Student: The target is the DUF294 domain-containing protein from Insolitispirillum peregrinum.

Target sequence: MSNRNPSLDGLMRNYGWAVHDFQRLANSVSLLVASLETFDDLVAPNFYTDVDTLVNLRPTSPAARRLLDEMSDEDRLTLRKLKKTRDDLMYRFFLDNKINADASAVPSAVLEKLGTAQREIDAGNAVLNRLYQALAAQV

Starting nanobody, numbered sequentially along its chain: QVQLVESGGGLVQPGRSLRLSCAASGYNVEDNIMAWYRQAPGKQRELVASINIFGRRKYADSVKGRFTISRDNGKNTVYLQMNSLKPEDTAVYYCNVWGYDYWGQGTQVTVSS

The predicted pose of the binder on its target:
């Protein structure tokens, strides 16, 4: 209530930024895929399918396949890690680390796990930025 | 948070031109796919033109060669230049940030003798 643990507030804030940055990644994937599709394919975005197929390295469209073909093997592995990163953040993070609203302390190991997730998301966004630059340079 | 304000519509005779504007706030037009849609009475909203994150422009077959989409990143504004207007172009025109379910009031274009 009035005496919330400041390190828990910091964890929640950083968790929120990690989720935010993953949503930006998902948006970037969909914008890249949609930008490579034909006019008729722009009817509706499919954020879930596009992100999921790329983090599984299983393209479901010619546009998604072209995007994967532009990647190095290292970049593909970077995106592959994000499947577990997403699933852990969305479904497991608080359960596996036993964090709830009245937690008295946040262990340093939990802060490190969130930091690792953030760095993986940052690396994924860097891959997408490199893809954007590479595709923008093509004739 | 996202606001899209369409303007520039009006009543014009066939063969004339109009330029529609879409002032955006909350998102940068240069970082998104921007699109113009139109909806005539009793019809479904249809995609008219798009400009993607690479600046590539695409058009519905019914407007190719007559309409041009463009953007001014400094003003965060998207335009639709509509030349050689036909009565079939009569509709409310909407701009949209592709992927977002946010629609402004649109701007009415009426092409009539």

The structures and binding outcomes here all come from computation, with nothing measured.

Is N52D+R57P predicted to leave binding intact?

Tutor: Yes, and to improve it, so this becomes the parent sequence. In the binder's CDR2, Asp52 still rests against target Ser35 but lacks Asn52's hydrogen bond to that backbone. Binder Arg56 and Lys58 bond there instead, while Lys58 releases target Glu37 and binder Trp98 leaves target Leu31. Position 57 makes no lasting contact either way. Proline might stiffen the loop, but neither swap can be credited separately.

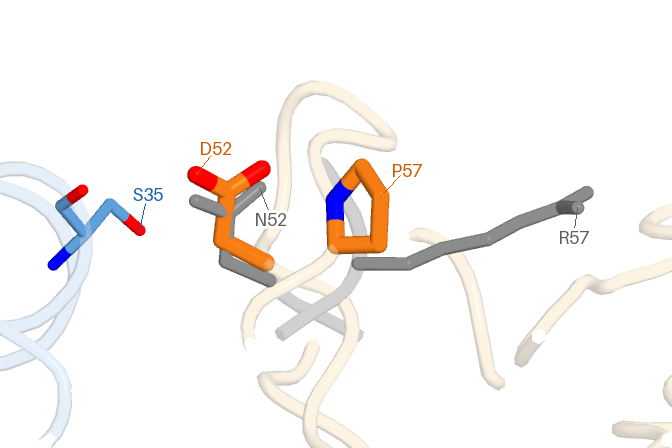
N52D+R57P near target Ser35, with old side chains in gray, new ones in orange and target residues in blue. Only one of the repeated predictions is pictured each time, with dashes for its possible hydrogen bonds; some don't hold up in repeat predictions, and the text doesn't count them.

Student: In which direction does S50T push predicted binding?

Tutor: Upward, and the swap is carried forward. Ser50 in CDR2 only grazes target Leu42, whereas Thr50 sits against it. Threonine keeps the hydroxyl and adds a methyl group, which probably fills a small gap beside the leucine.

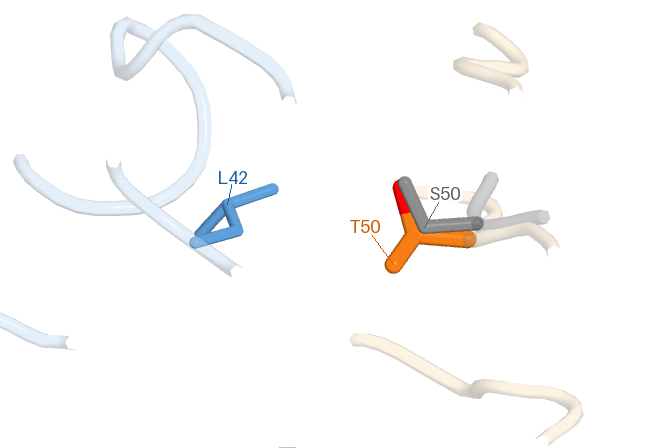
S50T beside target Leu42.

Student: Is F54S+Y59L expected to be a stronger binder than the parent sequence, or a weaker one?

Tutor: A much weaker one. The binder's Phe54 spans target Leu32, Ser35, Tyr132, Leu135, Ala136 and Val139, a mostly nonpolar patch. Little Ser54 reaches only Ala136, and binder Arg56 loses its hydrogen bond to Ser35. Position 59, also in CDR2, just brushes target Phe39 before and after, so uncovering the patch is the likelier cause.

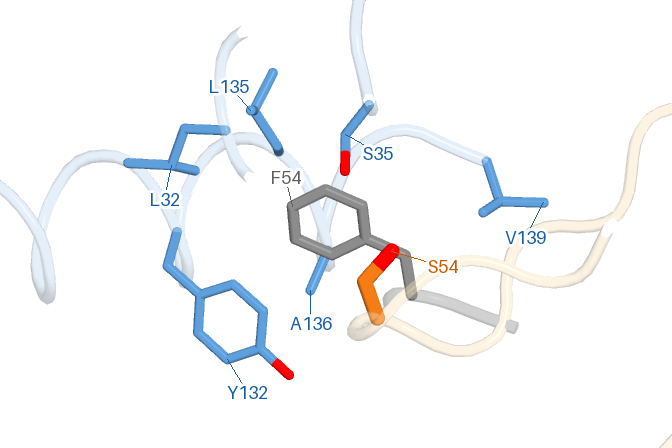
F54S with target Leu32, Ser35, Tyr132, Leu135, Ala136 and Val139.

Student: Is F54L+R56S+Y59T predicted to bind worse than the parent sequence?

Tutor: No, they're comparable, and the parent stays. Leu54 covers the same patch except target Leu32, which binder Ile53 picks up. Ser56 gives up the bond to target Ser35 and most of the contact with Val139, while Thr59 still skims Phe39. This suggests that a sizable aliphatic side chain can stand in for the ring, and that Arg56's bond is dispensable.

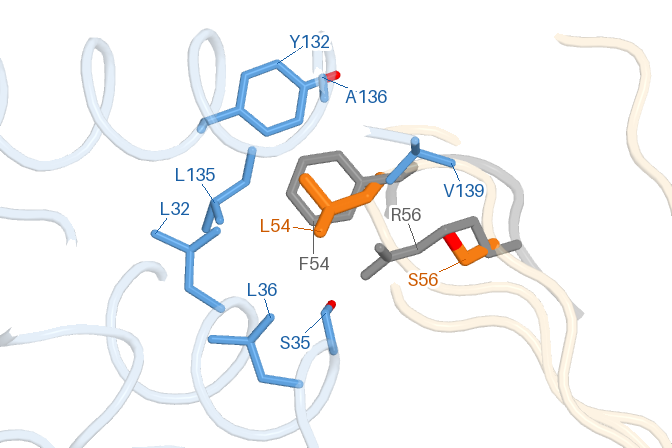
F54L and R56S near target Leu32, Ser35, Tyr132, Leu135 and Val139.

Student: Does binding survive I53G+Y59I in the prediction?

Tutor: No, it is severely impaired, and no reliable bound arrangement emerges. In the parent, Ile53 of CDR2 lies against target Leu31 and Tyr132. Glycine removes that hydrophobic side chain and makes the loop more flexible, which probably matters more than the swap at peripheral position 59.

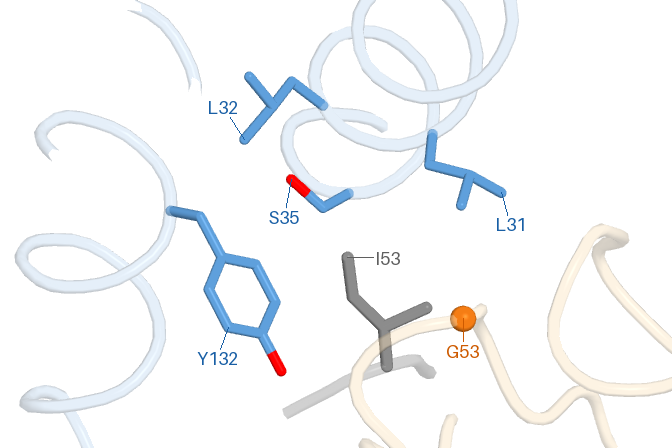
I53G with target Leu31, Leu32, Ser35 and Tyr132.

Student: Which way does D52Q move modelled binding?

Tutor: Sharply downward. The binder's Asp52 fits against target Ser35, but with Gln52 the nanobody cannot be placed with confidence. Glutamine is one carbon longer and uncharged. Since neutral asparagine does sit here in the starting design, the extra length is the more plausible problem.

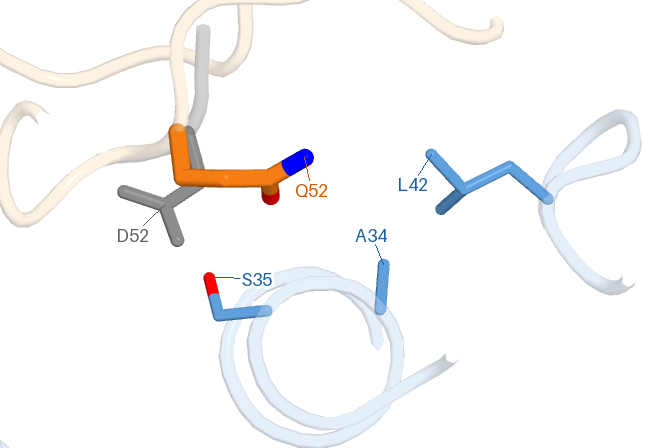
D52Q near target Ala34, Ser35 and Leu42.

Student: Which better describes T50K+I53A in the model, stronger than the parent sequence or weaker?

Tutor: Far weaker, with no dependable docking. Lys50 puts a long, charged side chain where threonine meets target Leu42, and Ala53 offers much less surface than isoleucine for target Leu31 and Tyr132. Either could spoil the nonpolar fit.

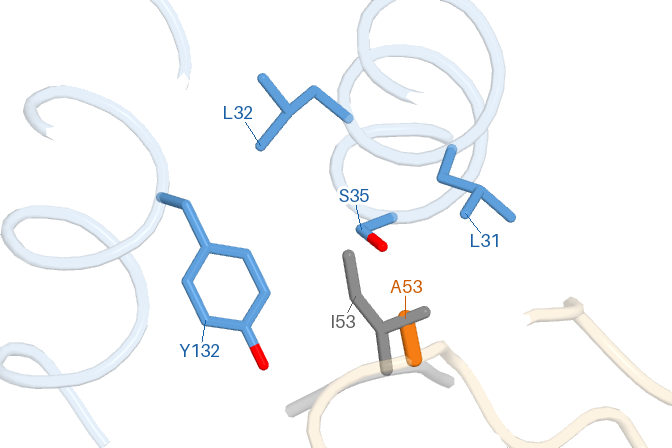
I53A with target Leu31, Leu32, Ser35 and Tyr132.

Student: Is D31P+D52P a worse predicted binder than the parent sequence?

Tutor: Yes, much worse. Binder position 31, in CDR1, stays at the fringe of target Leu31, and Pro52 still meets target Ser35. The backbone of binder Ile53 gains a bond to Ser35, and Phe54 reaches target Leu36. However, Arg56 and Trp98 lose their bonds to the target backbone at Ser35 and Leu42, and framework Leu47 leaves target Val43. Proline restricts the backbone, so the loops may be shifting into a poorer fit.

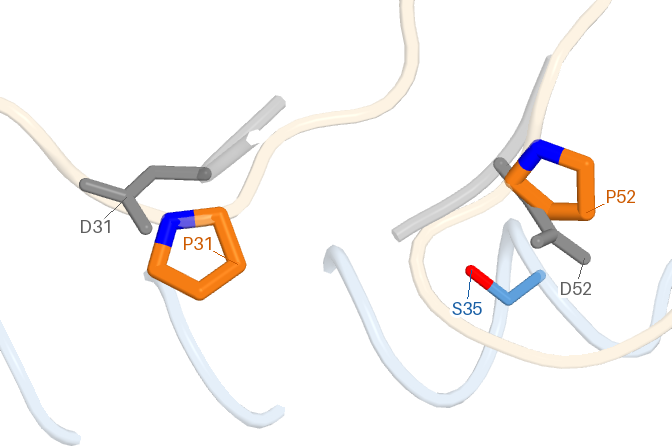
D31P+D52P with target Ser35.

Student: Is binding expected to stay intact with I53R+F54V?

Tutor: No, it suffers badly, and the complex has no trustworthy geometry. Arg53 brings charge to the spot where isoleucine meets target Leu31 and Tyr132. Val54 is hydrophobic, but perhaps too short to cover phenylalanine's patch. Their separate effects are unknown.

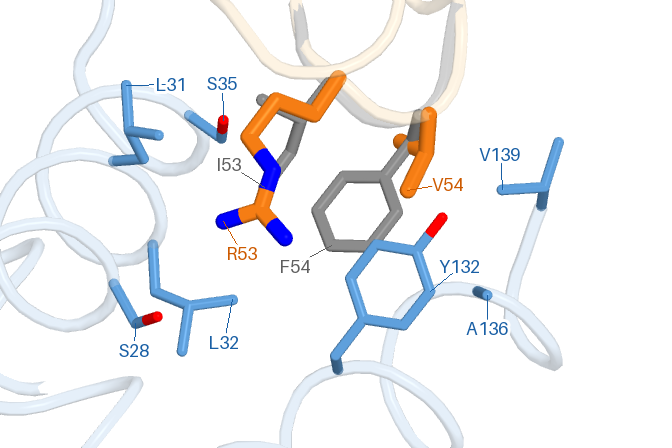
I53R+F54V laid onto the parent's pose, near target Leu31, Leu32, Ser35, Tyr132 and Ala136.

Student: In which direction does D52L+F54W+W98I send predicted binding?

Tutor: Steeply downward, leaving the binding position uncertain. The binder's Trp98, in CDR3, normally lies against target Ala34, Leu42 and Pro45 and hydrogen-bonds to the Leu42 backbone. Isoleucine has neither its broad ring nor its side-chain donor. Meanwhile, Leu52 removes polarity beside target Ser35, and Trp54 may crowd its patch. Any of the three could be responsible.

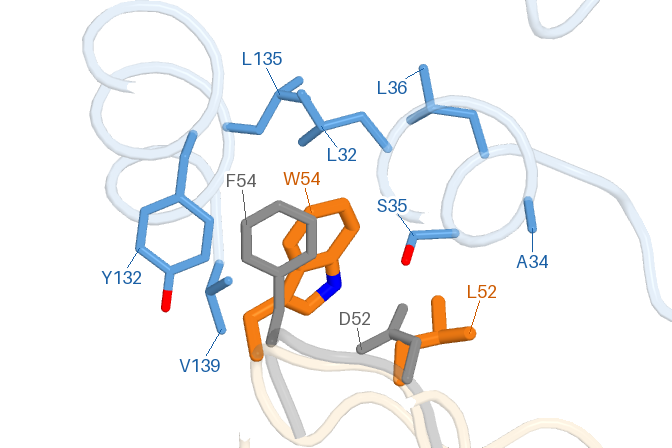
D52L and F54W laid onto the parent's pose, near target Leu32, Ala34, Ser35, Tyr132 and Leu135.

Student: Does R56Y+W98T come out stronger or weaker than the parent sequence?

Tutor: Much weaker, by prediction, and without a convincing complex. Tyr56 replaces the arginine that contacts target Ser35 and Val139, but the design with serine there holds up. That points toward Thr98, which is probably too small to bridge target Ala34, Leu42 and Pro45, though tyrosine's bulk may contribute.

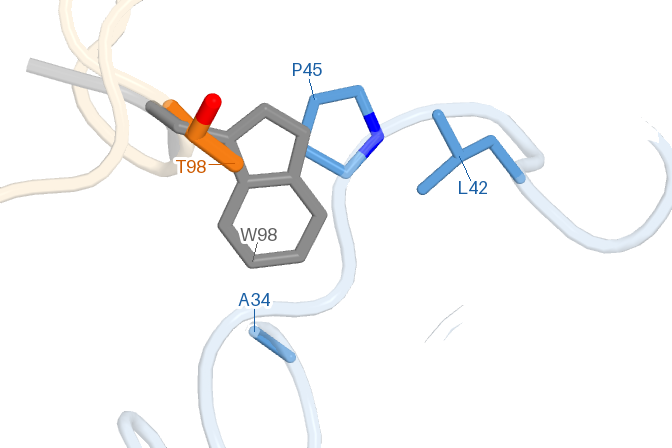
W98T with target Ala34, Leu42 and Pro45.

Student: Is K58I modelled as worse at binding than the parent sequence?

Tutor: Yes, far worse, and this swap alone leaves the docking unresolved. Lys58 in CDR2 lies along target Phe39 and hydrogen-bonds to the backbone of target Ser35. Lysine combines a flexible hydrocarbon stem with a charged tip. Isoleucine is shorter, branched and has no side-chain donor, so it presumably cannot do both jobs.

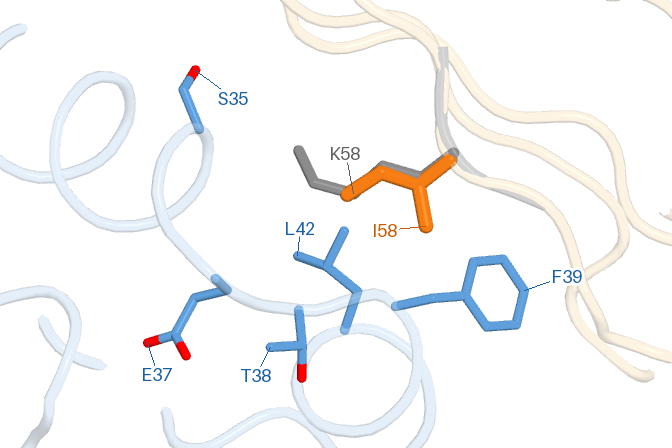
K58I laid onto the parent's pose, near target Ser35, Glu37, Thr38, Phe39 and Leu42.

Student: Does N32Y+T50S+D52N preserve predicted binding?

Tutor: No, it impairs it. Tyr32 in CDR1 makes only a glancing contact with target Leu31, where asparagine has no steady one. The other swaps restore starting residues: Ser50 loosens the contact with target Leu42, and Asn52 regains its bond to target Ser35 as binder Arg56 loses its own. The decline fits the earlier benefit of Thr50, though the other swaps may share in it.

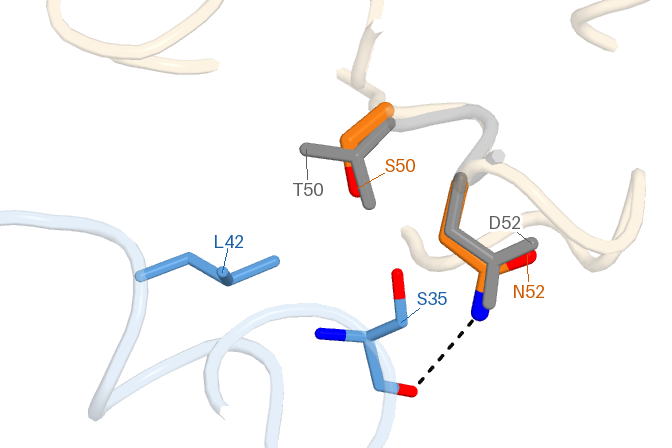
T50S and D52N with target Ser35 and Leu42.

Student: Where does D31I+T50S+R56L take computed binding?

Tutor: Downward. Binder Ile31 remains marginal to target Leu31, and Leu56 keeps the contact with target Val139 but cannot bond to Ser35 through its side chain. Binder Ile53 gains a contact with target Leu32 and a backbone bond to Ser35, yet these don't rescue the design. Ser50 again hardly reaches target Leu42, making the missing methyl a reasonable suspect.

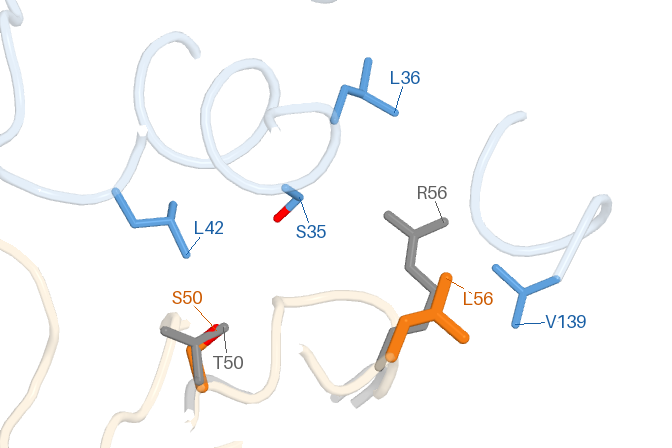
T50S and R56L near target Ser35, Leu36, Leu42 and Val139.

Student: Is D52G+F54L predicted to be stronger than the parent sequence, or weaker?

Tutor: Considerably weaker. Gly52 nearly loses touch with target Ser35, and Leu54 misses target Leu32 and Val139. Binder Ile53 picks up Leu32 and a backbone bond to Ser35, while Arg56 moves its bond from Ser35 to target Leu135. Because Leu54 is tolerated in an earlier design, glycine is the likelier cause, perhaps by leaving CDR2 less well supported.

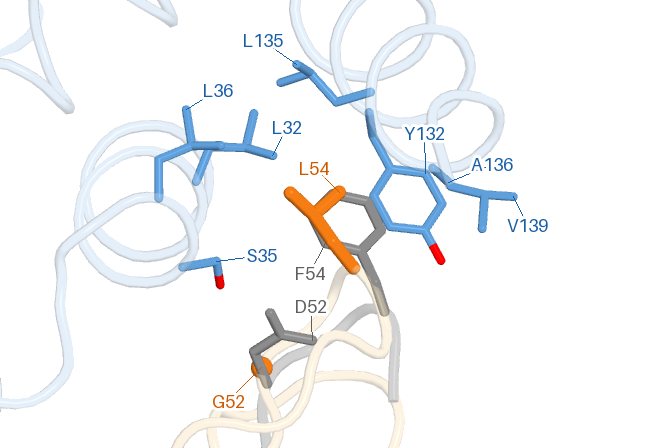
D52G+F54L near target Leu32, Ser35, Tyr132, Leu135, Ala136 and Val139.

Student: Is I33M+R56K+Y59N expected to bind worse than the parent sequence?

Tutor: No, better, and it becomes the new parent. In CDR1, Ile33 touches target Leu31 and Ala34, whereas the longer, more flexible Met33 touches Ala34 and Leu42. Lys56 keeps neither of arginine's contacts, with target Ser35 and Val139, and Asn59 stays at the edge of target Phe39. Added packing around Leu42 is a plausible explanation, but no design tests Met33 alone.

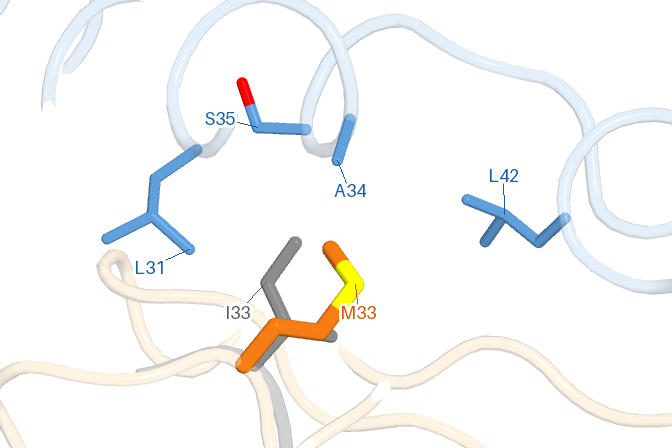
I33M with target Leu31, Ala34, Ser35 and Leu42.

Student: Does D52L leave the predicted binding of this parent intact?

Tutor: No, it damages it heavily, and the nanobody finds no well-defined placement. Leucine is close to aspartate in length, so short reach alone is apparently insufficient beside target Ser35. Its two methyl groups are bulkier than a flat carboxylate and cannot hydrogen-bond, which may explain the poor fit.

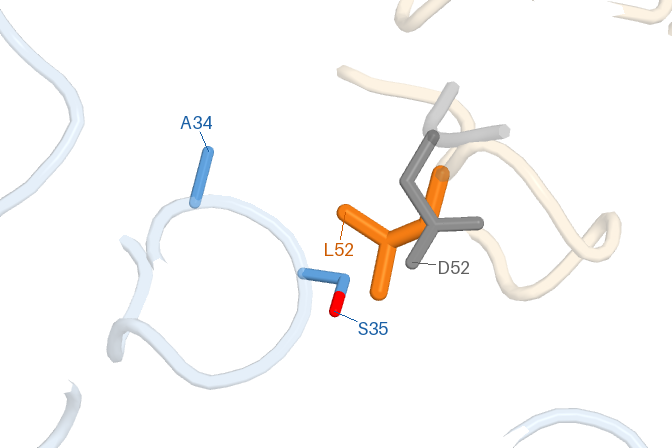
D52L beside target Ala34 and Ser35.

Student: In which direction does F54D push modelled binding?

Tutor: Far downward, with no credible bound structure. In this parent, Phe54 covers target Leu32, Ser35, Tyr132, Leu135 and Ala136. Aspartate takes away the ring and offers a negative charge to a largely nonpolar surface, where it would probably shed water without finding a partner.

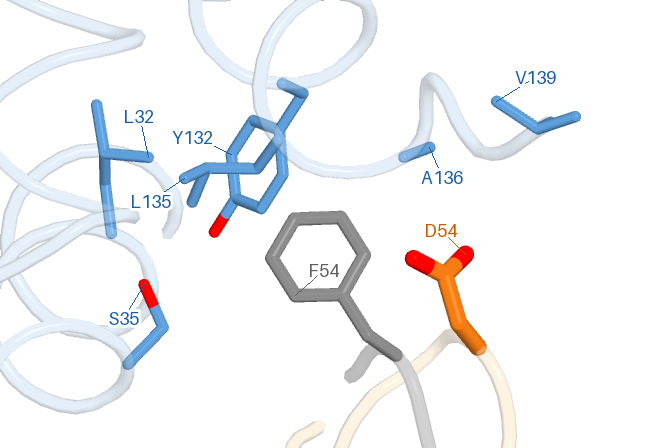
F54D with target Leu32, Ser35, Tyr132, Leu135, Ala136 and Val139.

Student: Which design is best overall?

Tutor: The one carrying I33M+S50T+N52D+R56K+R57P+Y59N. It is predicted to bind far better than the start, although its modelled interface is only moderately confident.

Its sequence is: QVQLVESGGGLVQPGRSLRLSCAASGYNVEDNMMAWYRQAPGKQRELVATIDIFGKPKNADSVKGRFTISRDNGKNTVYLQMNSLKPEDTAVYYCNVWGYDYWGQGTQVTVSS

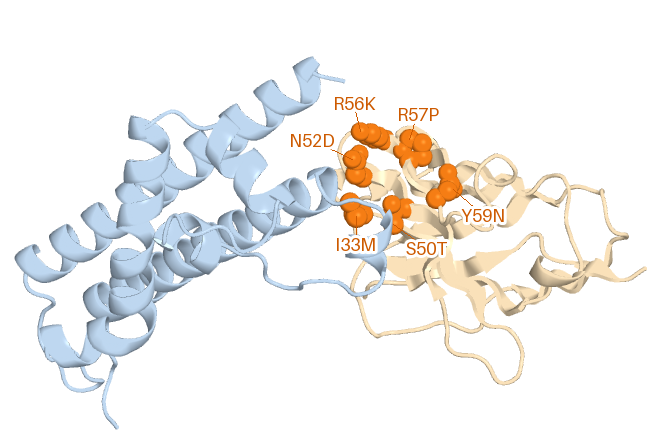
The whole final complex, with the target in pale blue, the binder in pale orange and side chains that differ from the start as orange spheres.

Student: What does this target want from a binder?

Tutor: The predictions favor covering two nonpolar areas, with polar residues around target Ser35 between them. In one, binder Ile53 and Phe54 cover target Leu31, Leu32, Tyr132, Leu135 and Ala136. Both positions appear to need substantial hydrophobic side chains, with leucine a possible substitute at 54.

The other centers on target Leu42, which meets binder Met33, Leu47, Thr50 and Trp98. Threonine is favored over serine at 50, and tryptophan seems worth keeping at 98, although it is only ever replaced alongside other swaps. Framework Leu47 and Ala60 also contact target Phe39.

Near target Ser35, the predictions favor a short polar residue at binder position 52, with aspartate in the best design. They also favor Lys58, which there lies along target Phe39 and bonds to the backbone of Ser35 and Glu37. Binder positions 56 and 59 look more forgiving.

The clearest things to avoid are glutamine or leucine at 52, aspartate at 54 and isoleucine at 58, each very damaging to predicted binding by itself. Combined swaps also argue against glycine or proline at 52, lysine at 50, arginine at 53, and small side chains at 53, 54 or 98.